# Reading a binder for flagellar protein FlgN, one change at a time

The target is the flagellar protein FlgN from Bacteriovoracales, and the binder is a 90-residue miniprotein.

Target sequence: MEQQKKELFYFQVTDLWKRLCEEHSTLFDQTCDEYSLLLTSDLDNLEDKIAEKQETINRINLLEDLRSSIISRVNRELNQNINHVSDLISFFQSFEATLDHRHLYNFNALLIDIIEKIQTQNKTNQLFINKALGSLKSIREEALGEKSYSTYNSKGSARSRSLSI

Starting binder, the first parent sequence: MKNFYKNLQQTQKNMRIVMQLIEMFLLLLATIIAADDDDDEEEREERDERFEELEEEAEEILEDADEDDEEFLERAREELEELKRAHERR

The predicted pose of the binder on its target:
Amino acid sequence: MEQQKKELFYFQVTDLWKRLCEEHSTLFDQTCDEYSLLLTSDLDNLEDKIAEKQETINRINLLEDLRSSIISRVNRELNQNINHVSDLISFFQSFEATLDHRHLYNFNALLIDIIEKIQTQNKTNQLFINKALGSLKSIREEALGEKSYSTYNSKGSARSRSLSI
Amino acid sequence: MKNFYKNLQQTQKNMRIVMQLIEMFLLLLATIIAADDDDDEEEREERDERFEELEEEAEEILEDADEDDEEFLERAREELEELKRAHERR
Repeated sequence: MEQQKKELFYFQVTDLWKRLCEEHSTLFDQTCDEYSLLLTSDLDNLEDKIAEKQETINRINLLEDLRSSIISRVNRELNQNINHVSDLISFFQSFEATLDHRHLYNFNALLIDIIEKIQTQNKTNQLFINKALGSLKSIREEALGEKSYSTYNSKGSARSRSLSI
Repeated sequence: MKNFYKNLQQTQKNMRIVMQLIEMFLLLLATIIAADDDDDEEEREERDERFEELEEEAEEILEDADEDDEEFLERAREELEELKRAHERR
């Protein structure tokens, strides 16, 4: 009875992690697409991508709500006191150690890896955005003949004097 | 985890802002350059009105922007101020 309940919850948690990997893989692809839209200055397609990415995040939120529901049921039906996602994973990985496979372990490792890739790409996108402002400054200075000294912020390593009028 | 998705959405907002501002700043710059070629006072007045319209649009974009990235917005405002000064010198 209790072993059958634990096995059913294990399959539910494992399926949930698979779906989280799938949605985060989509999110990664969307974040890479945003970089391409930045490179081509494609504002119309950016609005479409913003909407698509929001839909993916909404689906992830629903999966996270399902995760909370599963945690509540595991605590009630298996007499556990799981408060964090890491505790949920540890609880079922100990059960998984009695099986011929490591599906939950593998999906959790994959999810962490995908999230790190999304973060790296998002940081790259942000760096490009910041460079775009610098390019506009350079274009203005070149076009108006105002090139003189570079200016660093007050926290930088070097300072130069502005040639203001 | 909530900070993770919020950060992705903030980057999207910054993308939208920078792509809108690029167009506005290039149009402002083009107006400054064209003002040097004006033949009479009526043409200069028309270009001054055009510059003011574009400047107002750029200010609106910056005012509607998310305040969470204050360093980015400060840099964008500084560039707008430099364009305004260049226009006044022409």

All structures and binding changes here are computed by a model that scores predicted interfaces; none has been measured.

## Design 1

Q: What happens to binding when the parent sequence takes Val18→Met, Asp69→Leu and Phe72→Lys together?

A: It likely goes down, and by a lot, so the parent sequence stays as it is. In the parent, Phe72 on helix 3 lies against the target's Ile129 and Leu133, and Val18 on helix 1 touches Ile129. Met18 finds Leu38, Ala132 and Leu133 instead, but Leu69 and Lys72 hold no steady contact, and the whole pose shifts. A charged lysine probably suits this greasy patch poorly, though the three changes can't be separated.

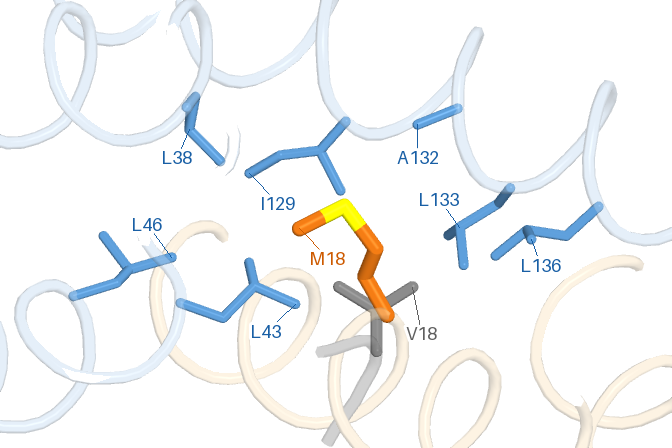
Val18→Met with the old side chain in gray, the new one in orange and target residues, including Ile129, Ala132 and Leu133, in blue. These views use one predicted model apiece and draw its polar contacts as dashes; the discussion ignores those that don't recur across predictions.

## Design 2

Q: How would you describe the impact of Tyr5→Trp, Arg75→Glu and Leu83→Met on binding?

A: Negative, most likely, and the parent sequence is kept. Tyr5, on helix 1, hydrogen-bonds to the target's His24 and sits against Leu27, Ile57 and Ile60. Trp5 keeps the greasy contacts but loses the hydrogen bond. On helix 3, Arg75 gives up its hydrogen bond to the backbone of Asn130, and Glu75 only grazes Leu133. Met83 still touches Arg140, as Leu83 did. The lost polar contacts may matter, but the trio doesn't show which change is to blame.

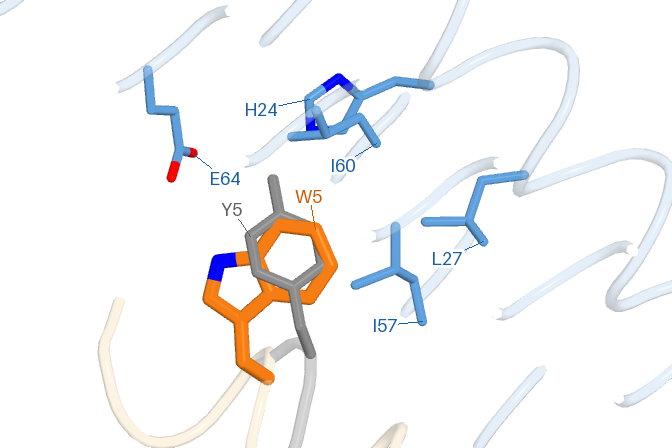
Tyr5→Trp beside the target's His24, Leu27, Ile57 and Ile60.

## Design 3

Q: Kindly let me know what you would expect Met19→Leu to do to the strength of binding, if anything.

A: Probably nothing, so the parent sequence keeps Met19. This helix 1 residue rests among the target's Leu38, Ser41, Asp42, Leu43 and Leu46. Leu19 still reaches Leu38, Ser41 and Leu43. Both side chains are greasy and similar in size, which may be why the model hardly distinguishes them.

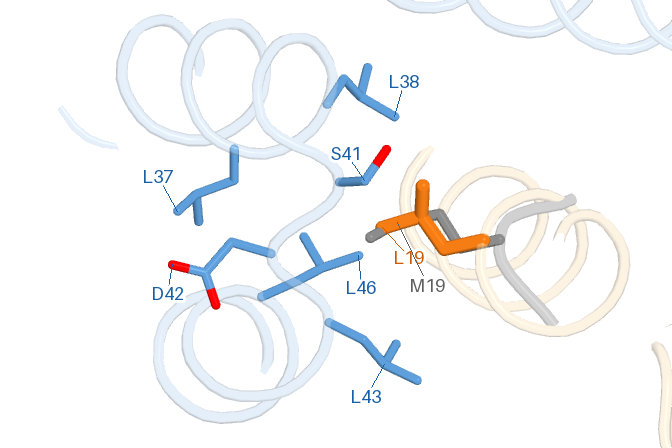
Met19→Leu beside the target's Leu38, Ser41, Asp42, Leu43 and Leu46.

## Design 4

Q: What happens to binding in the Thr11→Arg variant?

A: It likely goes down, with a large predicted loss, and Thr11 stays. In the parent sequence, this small polar residue on helix 1 hydrogen-bonds to the target's Asn122 and Gln126. Arg11 has no such bonds and only brushes both residues. Nearby, Leu8 loses its contacts with Leu27 and Lys53, and Asn14 loses Ile129. Arginine is much bulkier than threonine and charged, so it probably fits badly here.

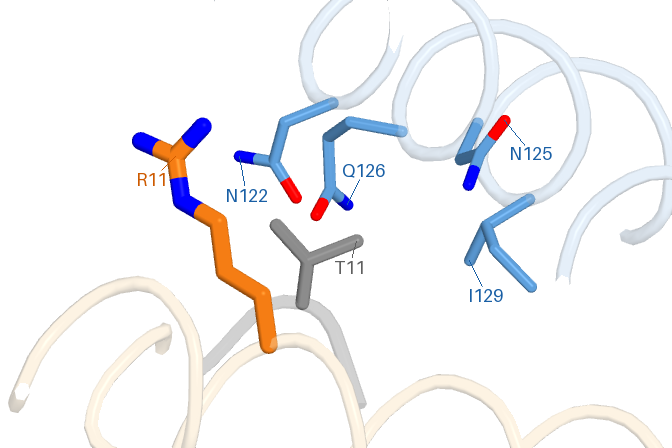
Thr11→Arg beside the target's Asn122, Asn125, Gln126 and Ile129.

## Design 5

Q: How would you describe the impact of Arg75→Ser on binding?

A: Negligible, most likely, and the parent sequence keeps Arg75. The arginine, on helix 3, hydrogen-bonds to the backbone of the target's Asn130 and lies along Leu133. Ser75 drops the bond and just grazes Leu133. Since so much contact vanishes at so little predicted cost, Arg75 probably contributes little here.

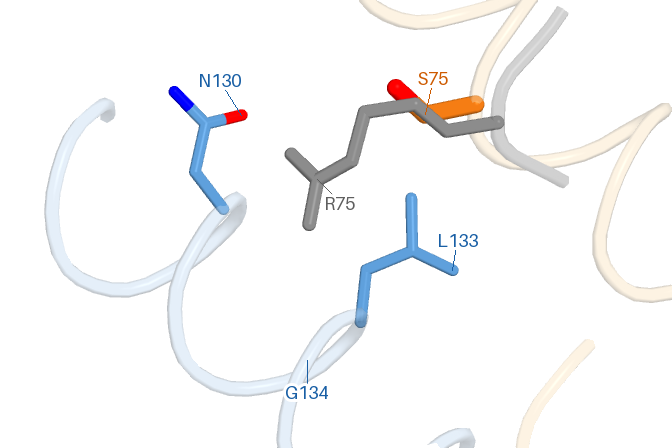
Arg75→Ser beside the target's Asn130, Leu133 and Gly134.

## Design 6

Q: Kindly let me know what you would expect Val18→Leu, Met19→Leu and Glu82→Ala, made together, to do to the strength of binding, if anything.

A: Probably strengthen it. All three changes are carried forward in a new parent sequence. Leu18 keeps Val18's contact with the target's Ile129 and adds Ala132. Leu19 rests on Ser41, Leu43 and Leu46. On helix 3, Glu82 touches Arg140 but also sits near Glu146, another negative charge; Ala82 keeps the first contact and removes the repulsion. Met19→Leu alone is predicted to be neutral, so the gain more likely involves position 18, position 82 or the combination.

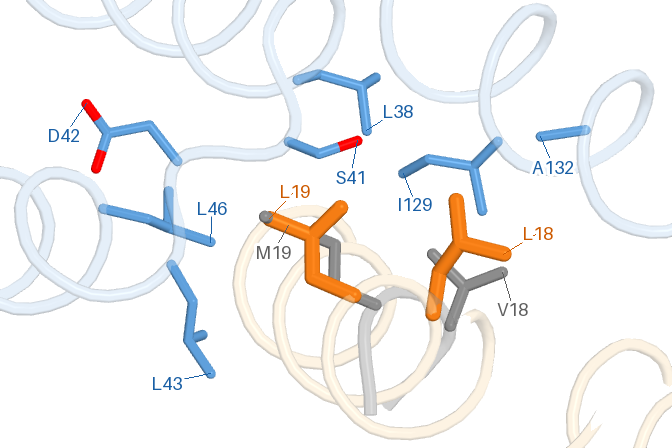
Val18→Leu and Met19→Leu beside the target's Ser41, Leu43, Leu46, Ile129 and Ala132.

## Design 7

Q: What happens to binding when Phe72→Ile, Ala86→Lys and Arg89→Leu enter the new parent sequence?

A: It likely goes down, again by a lot, and none of the three is kept. Phe72 leaves the target's Ile129 and Leu133, while Ile72 merely skims Lys123. Arg89, near the end of helix 3, has a salt bridge with Glu146 that Leu89 can't form, since it carries no charge. Lys86 finds no steady partner. The pose shifts, so the changes can't be judged one by one, but isoleucine is smaller than phenylalanine and may not fill its place.

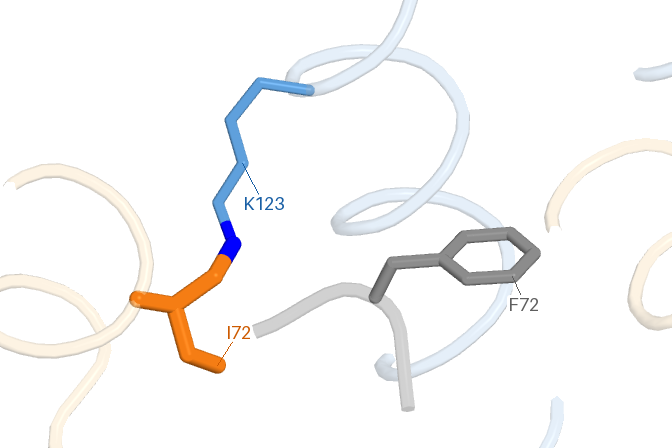
Phe72→Ile near the target's Lys123, with the old binder laid onto the new pose.

## Design 8

Q: How would you describe the impact of Met15→Ala on binding?

A: Negligible, most likely, and Met15 remains in the parent sequence. Met15, on helix 1, touches the target's Glu34, Leu46, Asn125 and Ile129. The much smaller Ala15 keeps none of these and meets Leu38 instead. Elsewhere, Leu19 gains Leu38 and Lys2 forms a salt bridge with Glu64. Those gains may offset the loss.

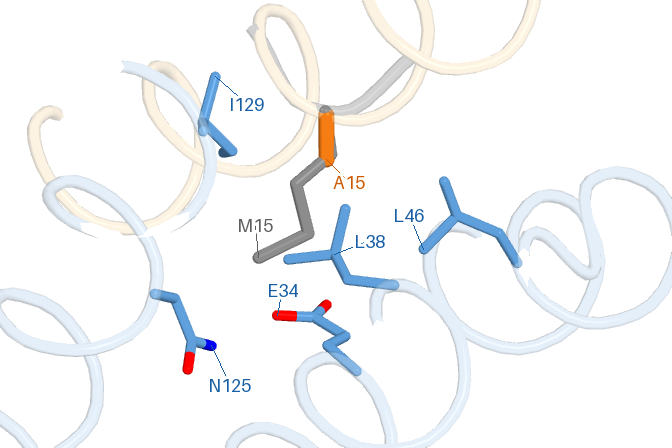
Met15→Ala beside the target's Glu34, Leu38, Leu46, Asn125 and Ile129.

## Design 9

Q: Kindly let me know what you would expect Arg16→Ile to do to the strength of binding, if anything.

A: Probably nothing, so the parent sequence keeps Arg16. The arginine, on helix 1, makes a salt bridge with the target's Glu47 and also touches Ile50. Ile16 gives up the charge pairing but rests on Leu43, Leu46 and Ile50. Greasy contact seems to stand in for the lost charge pair.

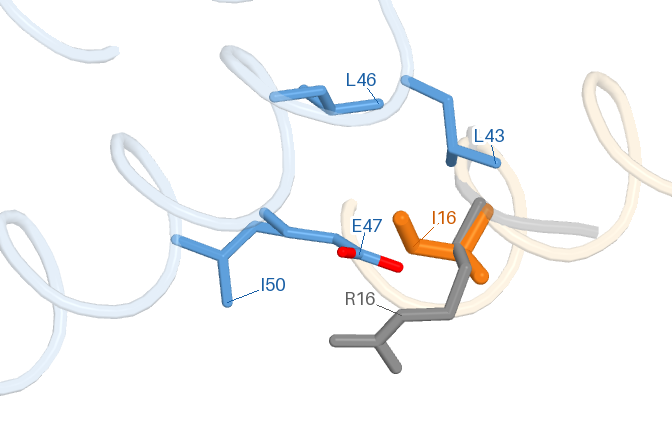
Arg16→Ile beside the target's Leu43, Leu46, Glu47 and Ile50.

## Design 10

Q: What happens to binding in the Asn7→Gly variant?

A: It likely stays put, and Asn7 is retained. This helix 1 residue only grazes the target's Asn122, and Gly7 does the same. With so little contact to lose, a neutral prediction is unsurprising, even though glycine generally makes helices more flexible.

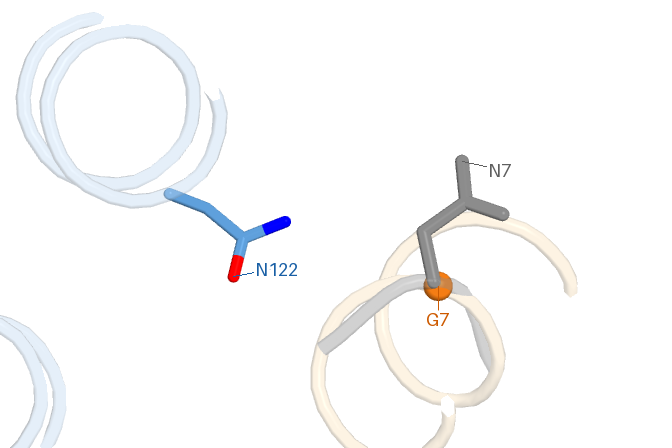
Asn7→Gly beside the target's Asn122.

## Design 11

Q: How would you describe the impact of Met1→Ile, Leu8→Tyr and Arg16→Trp on binding?

A: Negative, most likely, and strongly so; the parent sequence is unchanged. Tyr8 looks good on paper: it keeps Leu8's contacts with the target's Leu27, Lys53, Ile118 and Asn122, and adds hydrogen bonds to Thr31 and Lys53. But Ile1 loses Met1's contact with Ile115, Trp16 loses the salt bridge with Glu47, and neighboring Tyr5 leaves Leu27 and Ile57. Losing that salt bridge is predicted to be harmless in Arg16→Ile, so it is a doubtful culprit. The contacts don't settle the cause.

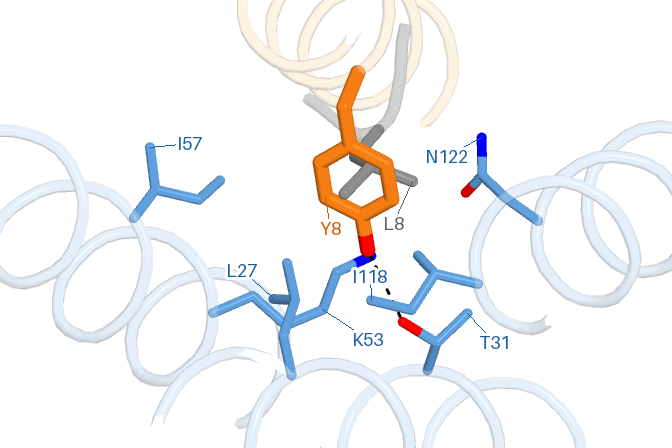
Leu8→Tyr beside the target's Leu27, Thr31, Lys53, Ile57, Ile118 and Asn122.

## Design 12

Q: Kindly let me know what you would expect Ala76→Leu to do to the strength of binding, if anything.

A: Probably strengthen it. Leu76 joins the earlier changes in a new parent sequence. Ala76, on helix 3, only grazes the target's Leu133, whereas Leu76 sits firmly against it. The larger greasy side chain probably covers more of this greasy surface. Arg75 also now hydrogen-bonds to Asn130's side chain rather than its backbone.

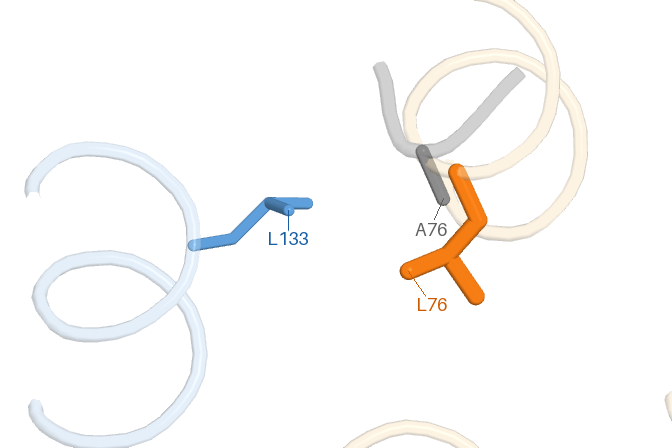
Ala76→Leu beside the target's Leu133.

## Design 13

Q: What happens to binding when Met24→Ile, Asp64→Asn and Arg75→Met are made together?

A: It likely stays put, and the parent sequence carries on without them. Positions 24 and 64 have no steady contact with the target before or after. Met75 loses the hydrogen bond to Asn130 but still touches Leu133. Arg89's salt bridge with Glu146 also disappears, with no net predicted cost.

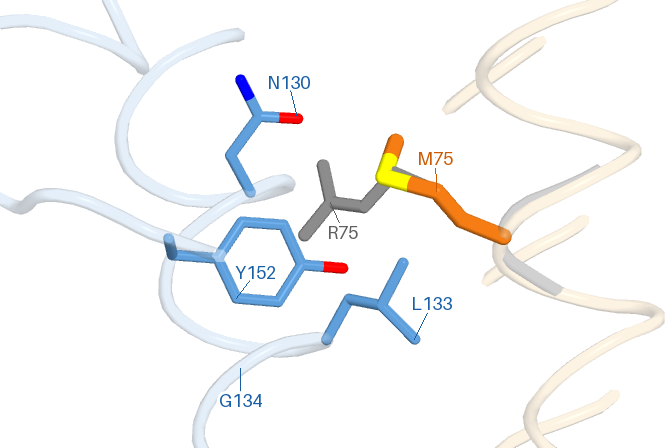
Arg75→Met beside the target's Asn130, Leu133, Gly134 and Tyr152.

## Design 14

Q: How would you describe the impact of Glu79→Asp on binding?

A: Negative, most likely, and the predicted drop is large, so Glu79 stays. On helix 3, Glu79 forms a salt bridge with the target's Arg140 and also touches Lys137. Asp79 has the same charge on a shorter side chain, yet it makes no steady contact, and the pose shifts. The lost length is probably what matters.

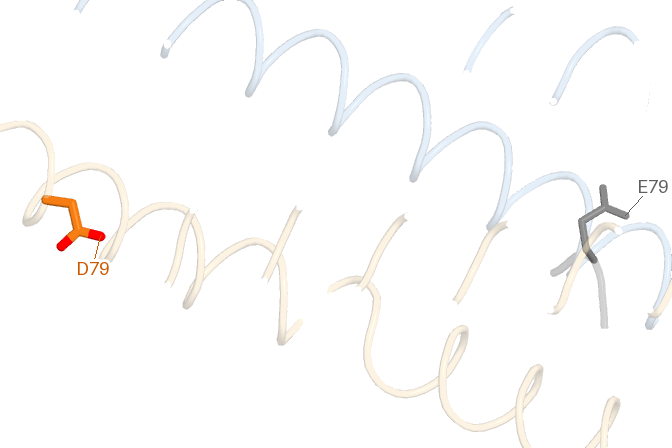
Glu79→Asp with the old binder laid onto the new pose, where no target residue is close enough to be drawn.

## Design 15

Q: Kindly let me know what you would expect Leu8→Phe, Ala86→Pro and Arg89→Leu to do to the strength of binding, if anything.

A: Probably weaken it, and severely; the parent sequence stands. The model can't settle on a reliable pose, so the new contacts can't be read. Proline tends to disrupt helices, and position 86 lies on helix 3, which may contribute. Still, the three changes come as a package.

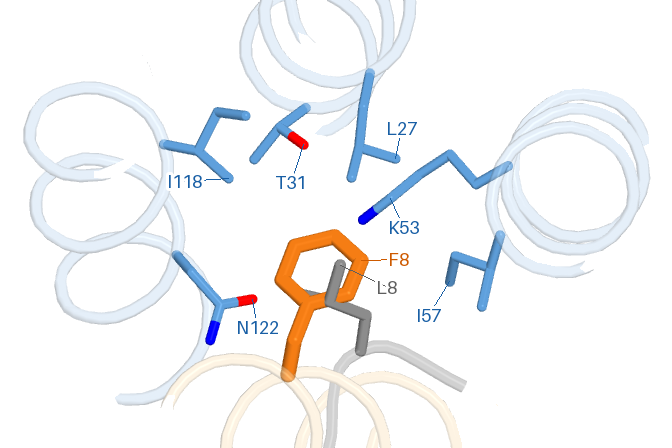
Leu8→Phe beside the target's Leu27, Lys53, Ile57, Ile118 and Asn122.

## Design 16

Q: What happens to binding in the Arg75→Gln variant?

A: It likely stays put, and Arg75 is kept. Gln75 loses the hydrogen bond to the target's Asn130 but still lies against Leu133. Asn14 picks up a hydrogen bond to Gln126. As with Arg75→Ser, the positive charge seems dispensable.

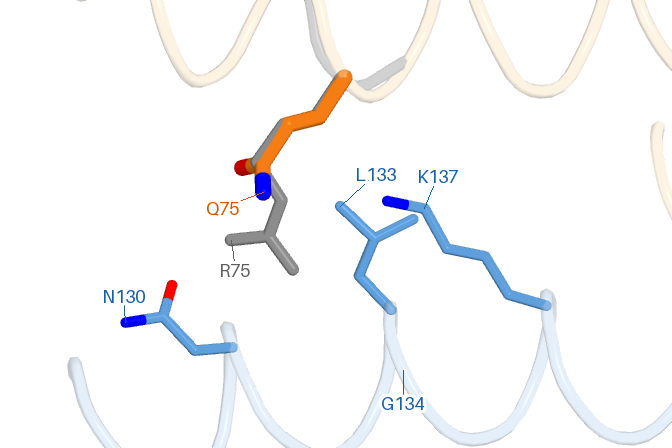
Arg75→Gln beside the target's Asn130, Leu133, Gly134 and Lys137.

## Design 17

Q: How would you describe the impact of Asn7→Gln, Glu67→Asp and Arg75→Met on binding?

A: Negligible, most likely, and the parent sequence keeps all three originals. Gln7 still only grazes the target's Asn122, and loop position 67 touches nothing steadily either way. Met75 again trades the Asn130 hydrogen bond for greasy contact with Leu133 alone. These positions appear tolerant.

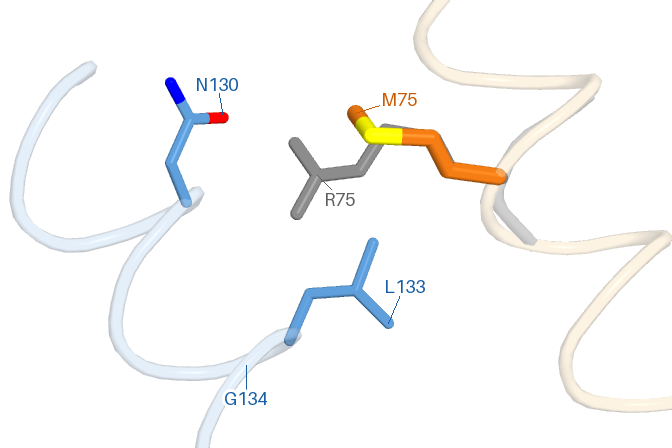
Arg75→Met, from the variant with Asn7→Gln and Glu67→Asp, beside the target's Asn130, Leu133 and Gly134.

## Design 18

Q: Kindly let me know what you would expect Glu79→Lys to do to the strength of binding, if anything.

A: Probably weaken it, by a large margin, so Glu79 is retained. Lys79 reverses the charge that pairs with the target's Arg140 and would be expected to repel both Arg140 and Lys137. It ends up with no steady contact, the pose shifts, and Arg16 loses Glu47 and Ile50.

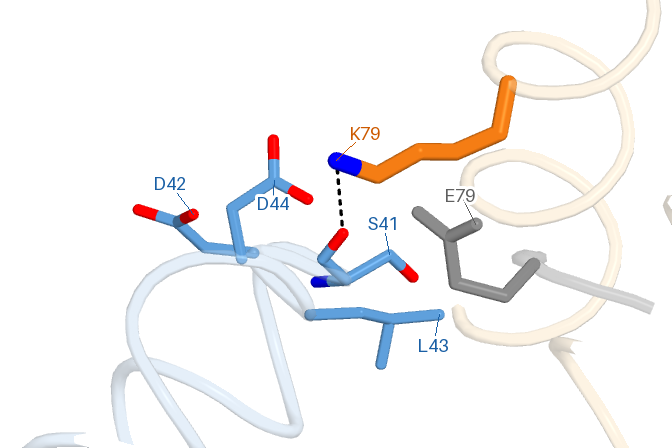
Glu79→Lys near the target's Ser41, Asp42, Leu43 and Asp44, with the old binder laid onto the new pose.

## The final design

The overall best is the parent sequence from Design 12. It carries Val18→Leu, Met19→Leu, Ala76→Leu and Glu82→Ala, and is predicted to bind better than the starting binder.

Final sequence: MKNFYKNLQQTQKNMRILLQLIEMFLLLLATIIAADDDDDEEEREERDERFEELEEEAEEILEDADEDDEEFLERLREELEALKRAHERR

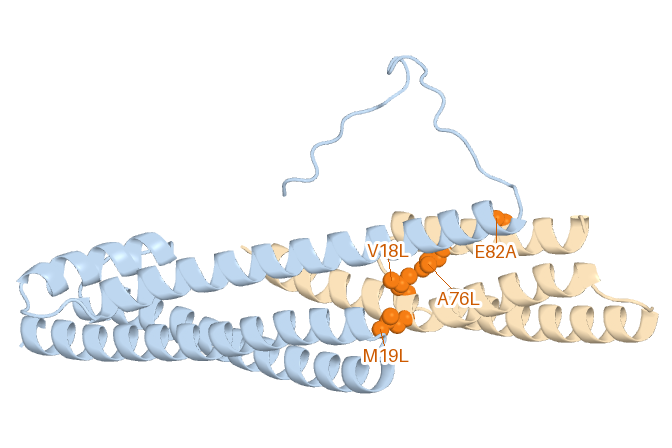
The whole final complex, with the target in pale blue, the binder in pale orange and the side chains that differ from the start as orange spheres.

## What this target wants from a binder

The predictions favor a binder that lays helices 1 and 3 against the target. The clearest demand is at position 79: a glutamate, long enough and negative enough to pair with the target's Arg140. Both the shorter aspartate and the positive lysine are predicted to cost a lot. Position 11 favors a small polar threonine near Asn122 and Gln126, not a bulky arginine.

Greasy side chains suit the surface around Ile129 and Leu133. Leucine at position 76 is favored on its own evidence. Phenylalanine at 72 looks valuable, but its replacements were only tried alongside other changes. The same doubt covers leucine at 8 and tyrosine at 5. Leucine at 18 and alanine at 82 arrived together in a better design, so their shares are unknown, though avoiding negative charge near Glu146 makes sense.

Positions 7, 15, 16, 19 and 75 seem forgiving, at least for the single changes tried there. A visible contact, even a hydrogen bond or salt bridge, is therefore not proof of a large contribution.